Design review of an antibody Fv against a RelE/ParE family toxin

The target is a type II toxin-antitoxin system RelE/ParE family toxin from Flavobacteriales: MRIIWSSKAETDLYNIIGYIHEYSPLNAKKVLKSILEFSETFANRPYKYQKEEFFNDESVRRAVTYSYRIVYKIYKEDIKILRVFNTRQQPNKI

The starting Fv is: VH: QVQLVQSGAEVKKPGSSVKVSCKASGGIFSRMVYSWVRQAPGQGLEYLGYILAIIGDTNYNEKFKGRVTITADKSTSTAYMELSSLRSEDTAVYYCARAKLSLSSRRISIDVWGQGTMVTVSS VL: DVVMTQSPLSLPVTLGQPASISCRSSQSLYRPNNGNFLNWFQQRPGQSPRRLIYKASLRDSGVPDRFSGSGSGTDFTLKISRVEAEDVGVYYCMQNLHDPLTFGQGTKLEIK

Backbone model:
Amino acid sequence: MRIIWSSKAETDLYNIIGYIHEYSPLNAKKVLKSILEFSETFANRPYKYQKEEFFNDESVRRAVTYSYRIVYKIYKEDIKILRVFNTRQQPNKI
Amino acid sequence: QVQLVQSGAEVKKPGSSVKVSCKASGGIFSRMVYSWVRQAPGQGLEYLGYILAIIGDTNYNEKFKGRVTITADKSTSTAYMELSSLRSEDTAVYYCARAKLSLSSRRISIDVWGQGTMVTVSS
Amino acid sequence: DVVMTQSPLSLPVTLGQPASISCRSSQSLYRPNNGNFLNWFQQRPGQSPRRLIYKASLRDSGVPDRFSGSGSGTDFTLKISRVEAEDVGVYYCMQNLHDPLTFGQGTKLEIK
């Protein structure tokens, strides 16, 4: 299955990375790699992660890392990354 | 509408360094990749490296590792290429070229070229 | 490094006739789900390169439809259905799958 990024998801990602880079260039690099590597795993088991309830659609899934939520949709030949959010799971909030 | 405007021609002596600038307009500078390609007189194209502007990561052709430095300045929307320890065989037109990173393939695709900067190395 | 080999290196063509340029890669440029990582550039005399074709077969914006690309894996072709005077220049293939990015030697197209 092919992983495709929507324009909204690309914008989400670049905004997140740009923000981190202002304070920690090294951490921005690590986060970028982590998000891209995590998203590549979706092709192996597309239904592994839970349904994104706001879409009311079994093909729309939500995958969560420590700090980030990735929303994607499963198609016949492709997985399309729809959105990337910061989960706001900062150490001082947990 | 993306434009890349490079600094003017330079004449350098062997052993010195040159730094070529590339000012980008028409687009979001920090989302792009800026690559450098050279062309010796009457010769083909040779890739030097790139910088991923959003995080400052570089990738260099191993042939030039240790002699080439590529940087980007977000505040001026300008990329730079510096080549040190110049020799006569470094005489070439140096092109800045914008590329787009595909998040899907993690590969860059060069799409827009600057006007080129002639660098002449002679004793 | 991946070697990109173009043929012919010199291509004299009569105006209005077709032209064909071959590019061969020393390694496959095909990836499942991503297609072929092969590009064609045109360099007119005294100008910087201009992208014509990407992903082996997709024309860039503003490129006339007389230009077409084809091929897969290791063998690729650029075709010009009817050569015009403005098509004079050097044509380069480039692969963007393997590090470092590498170009073919160039094919000089001339009107005969």
């Amino acid at each position: 299955m092919r992983i495709i990024w929507s324009s909204k998801a690309e914008t989400d990602l670049y905004n997140i990375i740009g923000y981190i880079h202002e304070y920690s260039p090294l951490n921005a690099k690590k986060v970028l790699k982590s998000i891209l590597e995590f998203s590549e795993t979706f092709a192996n088991r597309p239904y592994k992660y839970q349904k994104e309830e706001f879409f009311n659609d079994e093909s729309v899934r939500r995958a969560v890392t420590y700090s980030y939520r990735i929303v994607y949709k499963i198609y016949k030949e492709d997985i399309k990354i729809l959105r990337v959010f910061n989960t706001r799971q900062q150490p001082n909030k947990i | 509408q993306v434009q890349l405007v490079q600094s003017g021609a330079e004449v350098k002596k062997p052993g010195s360094s040159v730094k070529v600038s590339c000012k980008a307009s028409g687009g979001i500078f920090s989302r792009m990749v800026y690559s450098w390609v050279r062309q010796a007189p009457g010769q083909g194209l040779e890739y030097l490296g790139y910088i991923l502007a959003i995080i400052g990561d570089t990738n260099y052709n191993e042939k030039f590792k240790g002699r080439v430095t590529i940087t980007a300045d977000k505040s001026t929307s300008t990329a730079y290429m510096e080549l040190s320890s110049l020799r006569s065989e470094d005489t070439a037109v140096y092109y800045c070229a914008r590329a787009k990173l595909s998040l899907s393939s993690r590969r860059i695709s060069i799409d827009v070229w600057g006007q080129g900067t002639m660098v002449t190395v002679s004793s | 490094d991946v070697v990109m080999t173009q043929s012919p290196l010199s291509l004299p063509v009569t105006l209005g006739q077709p032209a064909s340029i071959s590019c061969r890669s020393s390694q496959s440029l095909y990836r499942p789900n991503n297609g072929n990582f092969l590009n064609w550039f045109q360099q007119r005399p005294g100008q910087s390169p201009r992208r014509l074709i990407y992903k082996a077969s997709l024309r860039d914006s503003g490129v006339p439809d007389r230009f077409s690309g084809s091929g897969s894996g290791t063998d690729f072709t650029l075709k010009i259905s009817r050569v015009e005077a403005e098509d004079v220049g050097v044509y380069y293939c480039m692969q963007n799958l393997h590090d470092p990015l590498t170009f073919g030697q160039g094919t000089k197209l001339e009107i005969k």

All structures and changes in binding described here are computed, and none has been tested experimentally. Binder residues are marked HC (heavy chain) or LC (light chain) and numbered sequentially along each chain. Unmarked residues belong to the target.

The site spans a helical face and the neighboring N-terminal strand. At the start, HC R31 in CDR-H1 lies against Y14, while CDR-H2 covers Y14, I17, H21, A28 and K29. CDR-H3 places HC L103 among W5, E10, L13 and L36, and also reaches I3 and E40. LC N33 in CDR-L1 touches R2. Each round is compared with the baseline, the best design so far.

Round 1. HC R31N, HC L101F and LC A56L leave computed binding about level. Asparagine rests on Y14 as arginine does, and phenylalanine, like leucine, only grazes that ring. LC position 56 makes no lasting contact. HC I54 picks up G18, but the starting design remains the baseline.

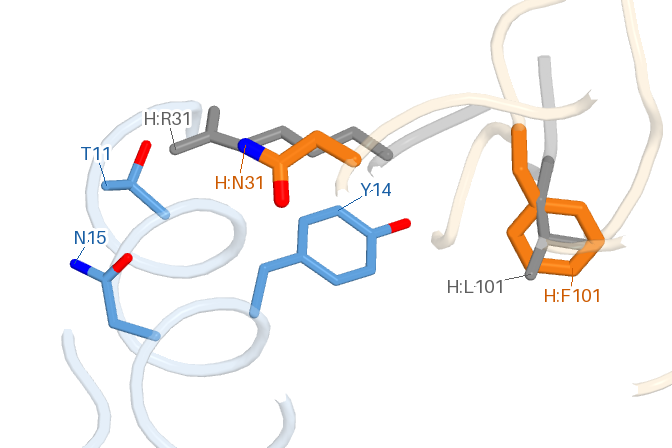
HC R31N and HC L101F beside T11, Y14 and N15, with old side chains gray, new ones orange and target residues blue. Dashes in these pictures mark polar contacts in a single prediction; the text follows the consensus of the predictions, so the two can differ.

Round 2. With HC I55H, HC L103V and HC R106W, computed binding goes down sharply. The variant has no reliable pose, so only the old contacts offer clues. Histidine brings polarity beside H21, A28 and K29, valine has less reach toward W5 and L36, and tryptophan cannot form the salt bridge to E40. Any of these could contribute.

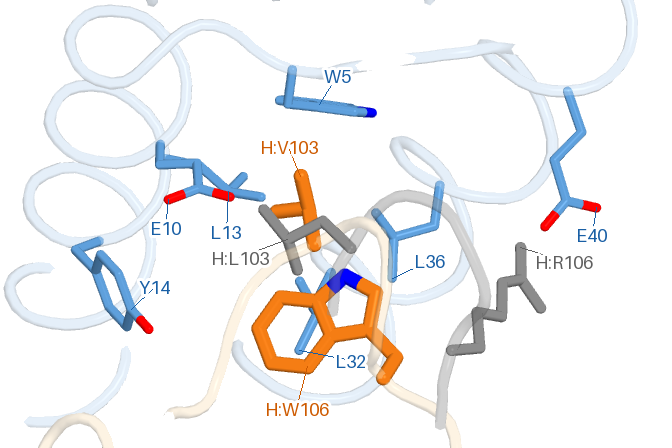
HC L103V and HC R106W with W5, E10, L13, L36 and E40.

Round 3. HC A53P, HC D57T and LC N33L send computed binding down. The new contacts are uncertain because the complex cannot be modeled confidently. Threonine removes the charge that pairs with K29, and leucine replaces a polar group beside R2. HC A53 has no steady partner, though proline could distort its loop.

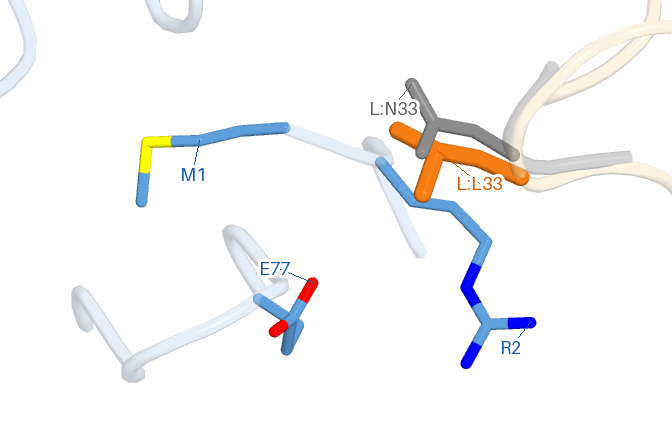
LC N33L near M1, R2 and E77, with the variant laid onto the earlier design's pose.

Round 4. After HC G56L, HC S104N and LC D60S, computed binding goes up, and all three enter the baseline. Leucine reaches H21, where glycine offers no side chain. Asparagine trades serine's hydrogen bond to the I3 backbone for one to the W5 backbone and lies against I4 and W5. The backbones of HC L101 and HC L103 gain hydrogen bonds to Y14 and E10, respectively, while LC position 60 stays out of contact. This round alone cannot assign the credit.

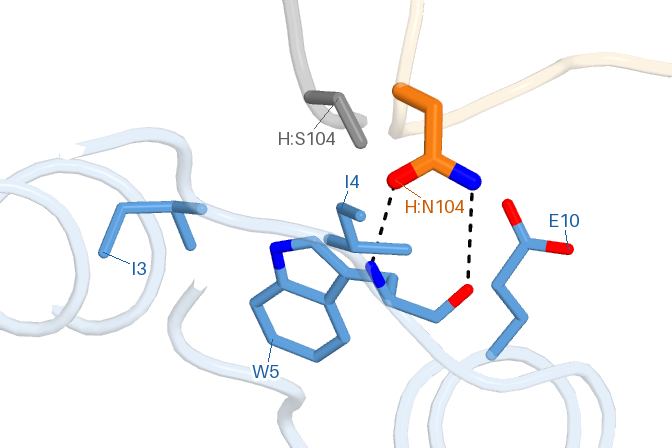
HC S104N beside I3, I4, W5 and E10.

Round 5. Combining HC S102H, HC L103H and HC N104V takes computed binding far down, with no dependable pose. HC S102 only brushes the target, so the other substitutions seem likelier causes. Histidine puts a polar ring where leucine meets W5, Y14 and L36, and valine's side chain cannot hydrogen-bond to the W5 backbone.

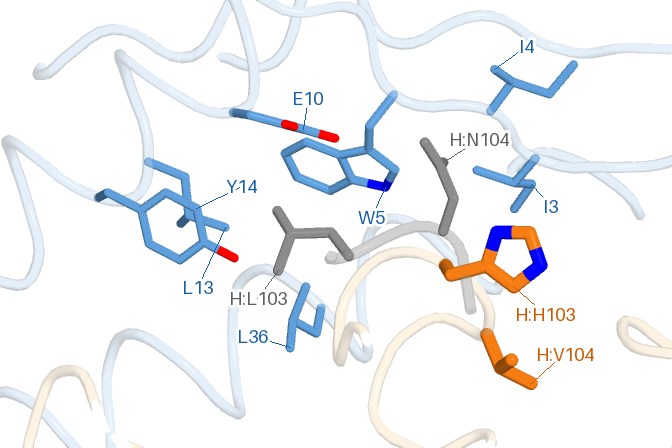
HC L103H and HC N104V with I4, W5, E10, Y14 and L36.

Round 6. HC N104S restores serine, and computed binding goes up sharply, giving a new baseline. Contact shifts from I4 and W5 back to I3. The backbone hydrogen bonds to Y14 and E10 disappear, but HC L103 regains L13, and salt bridges link HC K100 to E10 and HC R106 to E37. Serine may let the loop seat more favorably. The gain in round 4 therefore appears to come from HC G56L or LC D60S, more plausibly the leucine, which touches the target.

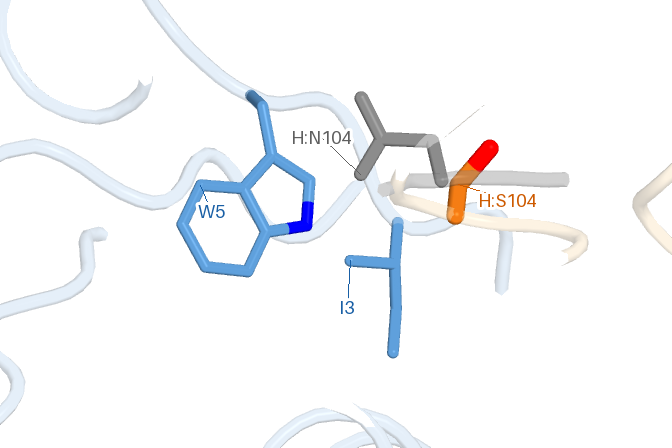
HC N104S beside I3 and W5, with the old binder laid onto the new pose.

Round 7. LC N33Y alone drives computed binding steeply down. Asparagine touches M1 and hydrogen-bonds to its backbone, whereas tyrosine lies on R2 and I4. CDR-H3 also loses the E10 salt bridge, the HC S104 contact with I3 and the HC R106 contact with L36. The ring seems both to give up a polar anchor and to disturb the neighboring loop.

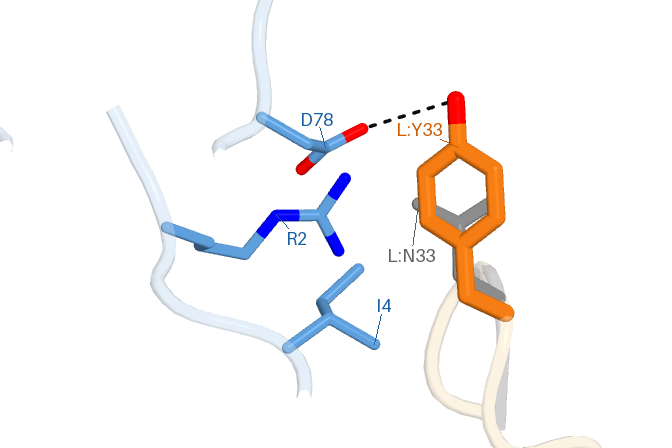
LC N33Y near R2, I4 and D78, with the old binder laid onto the new pose.

Round 8. With LC L97F, computed binding is essentially unchanged. Neither side chain at this CDR-L3 position holds a contact with the target, which probably explains the indifference. The baseline keeps leucine.

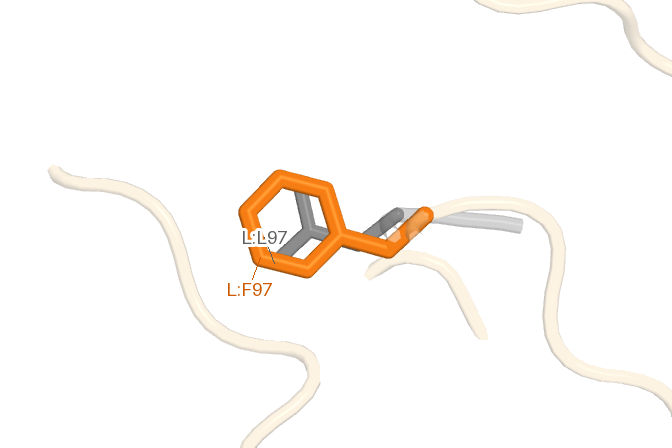
LC L97F, with no target residue close enough to draw.

Round 9. HC I54T, HC I55Y and LC D99S bring computed binding far down, and the variant cannot be placed reliably. In the baseline, HC I54 covers Y14, I17 and G18, and HC I55 fits against H21, A28 and K29. Threonine offers less nonpolar surface, and tyrosine may be too bulky. LC D99 has no steady contact, making it a less likely cause.

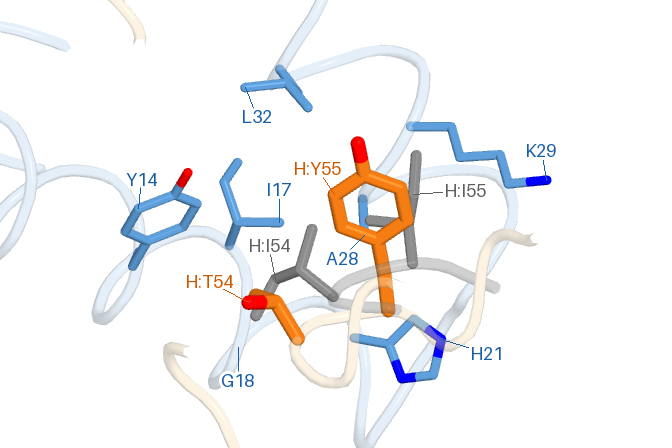
HC I54T and HC I55Y with Y14, I17, G18, H21, A28 and K29.

Round 10. Under HC D57N, HC R106A and LC N33P, computed binding goes down heavily. No trustworthy pose emerges, but the new side chains cannot reproduce the salt bridges to K29, E37 and E40 or asparagine's hydrogen bond to M1. The cost of each loss cannot be separated.

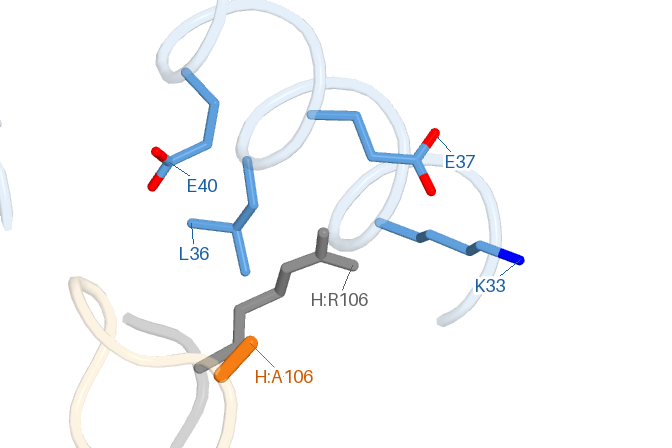
HC R106A beside K33, L36, E37 and E40.

Round 11. HC L103M, HC S104V and HC R106N push computed binding far down. Methionine keeps leucine's partners, and valine still touches I3. Asparagine stays on L36 but loses the salt bridges to E37 and E40. The missing charge is the most evident explanation, although it is not tested alone.

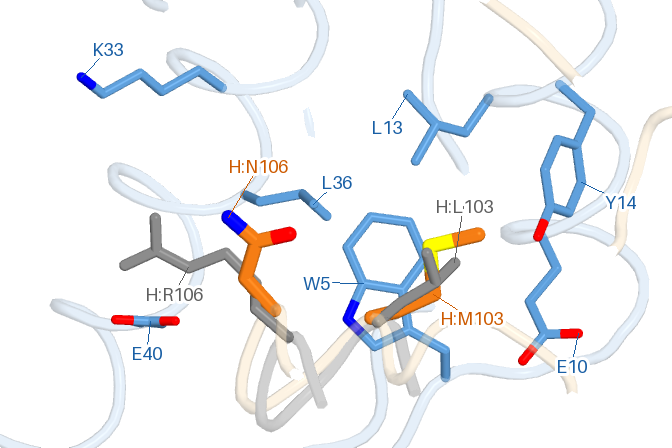
HC L103M and HC R106N with W5, Y14, K33, L36 and E40.

Round 12. With HC A53V, HC S102D and HC L103F, computed binding goes up, and all three join the baseline. Phenylalanine meets the same residues as leucine (W5, E10, L13, Y14 and L36) and may fill this partly aromatic patch more fully. The other two positions make no steady contact but could shape their loops. The HC R31 backbone also gains a hydrogen bond to Y14, and the source of the gain stays unresolved.

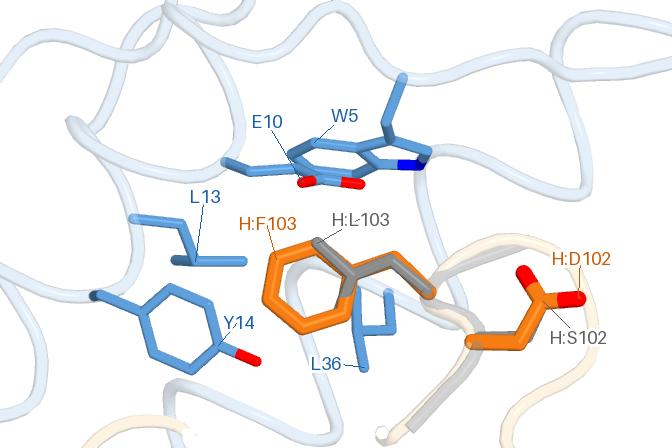
HC L103F and HC S102D with W5, E10, L13, Y14 and L36.

Round 13. HC R31S, HC F103L and LC N33L move computed binding down. Serine still touches Y14, but the hydrogen bonds to T11 and Y14 are gone. The CDR-H3 leucine falls short of Y14, and the CDR-L1 leucine lies on M1 and R2 without bonding to the M1 backbone. The loss may be spread over all three sites.

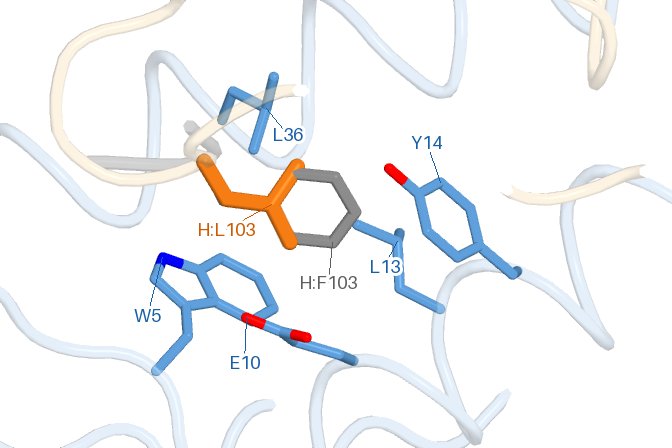
HC F103L among W5, E10, L13, Y14 and L36.

Round 14. After HC I55V, HC F103G and HC R106I, computed binding goes down sharply, and the pose is uncertain. Valine trims the side chain facing H21, A28 and K29, glycine removes the ring beside W5 and Y14, and isoleucine has no charge for E37 and E40. Lost packing and lost charge pairing are both plausible causes.

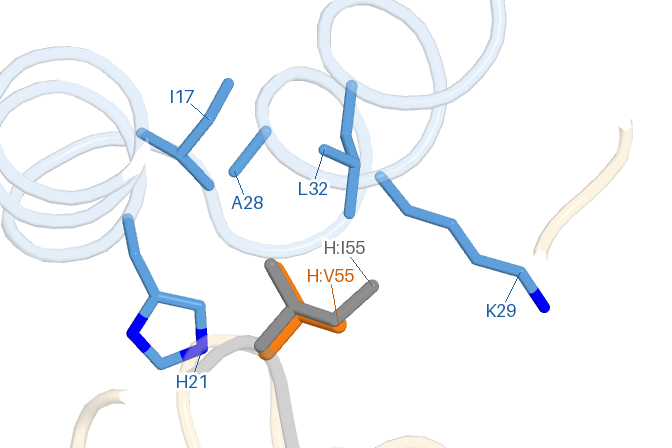
HC I55V beside I17, H21, A28, K29 and L32.

Round 15. HC S104Y holds computed binding roughly steady, so the baseline keeps serine. Tyrosine gives up the hydrogen bond to the I3 backbone and lies against R2 and I3, while LC N33 loses its hydrogen bond to M1 and gains contact with R2. Added packing may offset the lost bonds. Size alone therefore seems not to explain asparagine's poorer showing at this position.

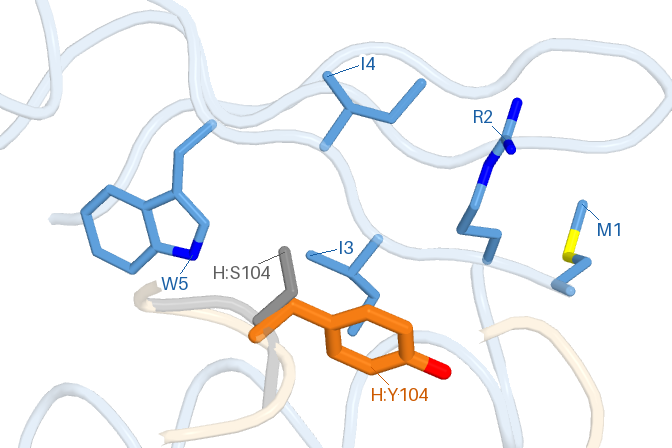
HC S104Y alongside M1, R2, I3, I4 and W5.

Round 16. With HC R31E, HC F103L and LC N33W, computed binding goes down. Glutamate stays on Y14 without the hydrogen bonds to T11 and Y14, and leucine again loses contact with Y14. Tryptophan covers M1 and R2 but makes no hydrogen bond to M1. The resemblance to round 13 suggests shared causes without isolating one.

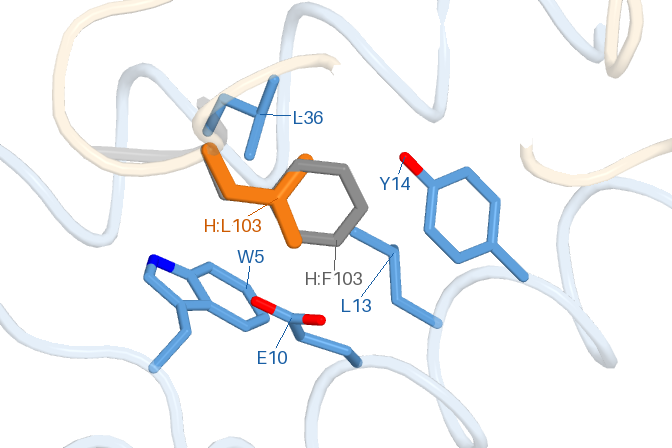
HC F103L with W5, E10, L13, Y14 and L36.

The best design overall comes from round 12, with computed binding far above the start. It carries HC A53V, HC G56L, HC S102D, HC L103F and LC D60S, and its interface is confidently predicted.

Its sequence is: VH: QVQLVQSGAEVKKPGSSVKVSCKASGGIFSRMVYSWVRQAPGQGLEYLGYILVIILDTNYNEKFKGRVTITADKSTSTAYMELSSLRSEDTAVYYCARAKLDFSSRRISIDVWGQGTMVTVSS VL: DVVMTQSPLSLPVTLGQPASISCRSSQSLYRPNNGNFLNWFQQRPGQSPRRLIYKASLRSSGVPDRFSGSGSGTDFTLKISRVEAEDVGVYYCMQNLHDPLTFGQGTKLEIK

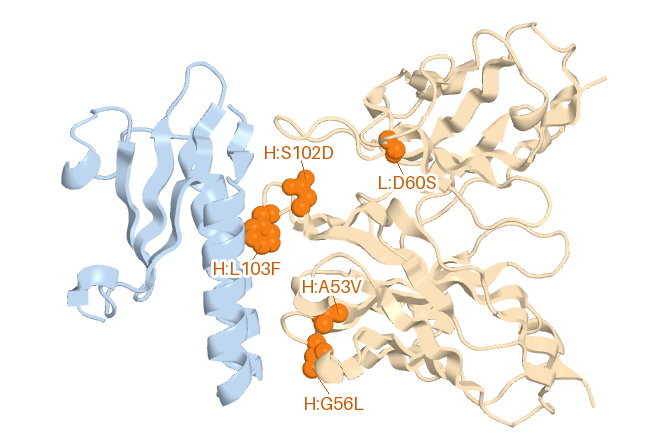
The whole final complex, with the target pale blue, the binder pale orange and side chains that differ from the start as orange spheres.

For this target, the predictions favor nonpolar packing on the helices, bordered by matched charges. HC position 103 suits a large hydrophobic side chain against W5, L13, Y14 and L36, with phenylalanine in the best design and leucine also workable. Aliphatic residues at HC positions 54 to 56 cover the surface around I17, H21 and A28. HC R106 supplies a positive charge for E37 and E40, and HC D57 a negative one for K29. HC R31 engages T11 and Y14, though a variant with asparagine there holds level. These preferences rest on combined substitutions.

Single substitutions give firmer evidence at the target's N terminus. There the predictions favor LC N33 for its hydrogen bond to M1, and serine or tyrosine at HC position 104 beside I3. They argue against tyrosine at LC position 33 and asparagine at HC position 104. More tentatively, they discourage small or polar residues at HC position 103, replacing the CDR-H2 isoleucines, and removing the charge from HC D57 or HC R106.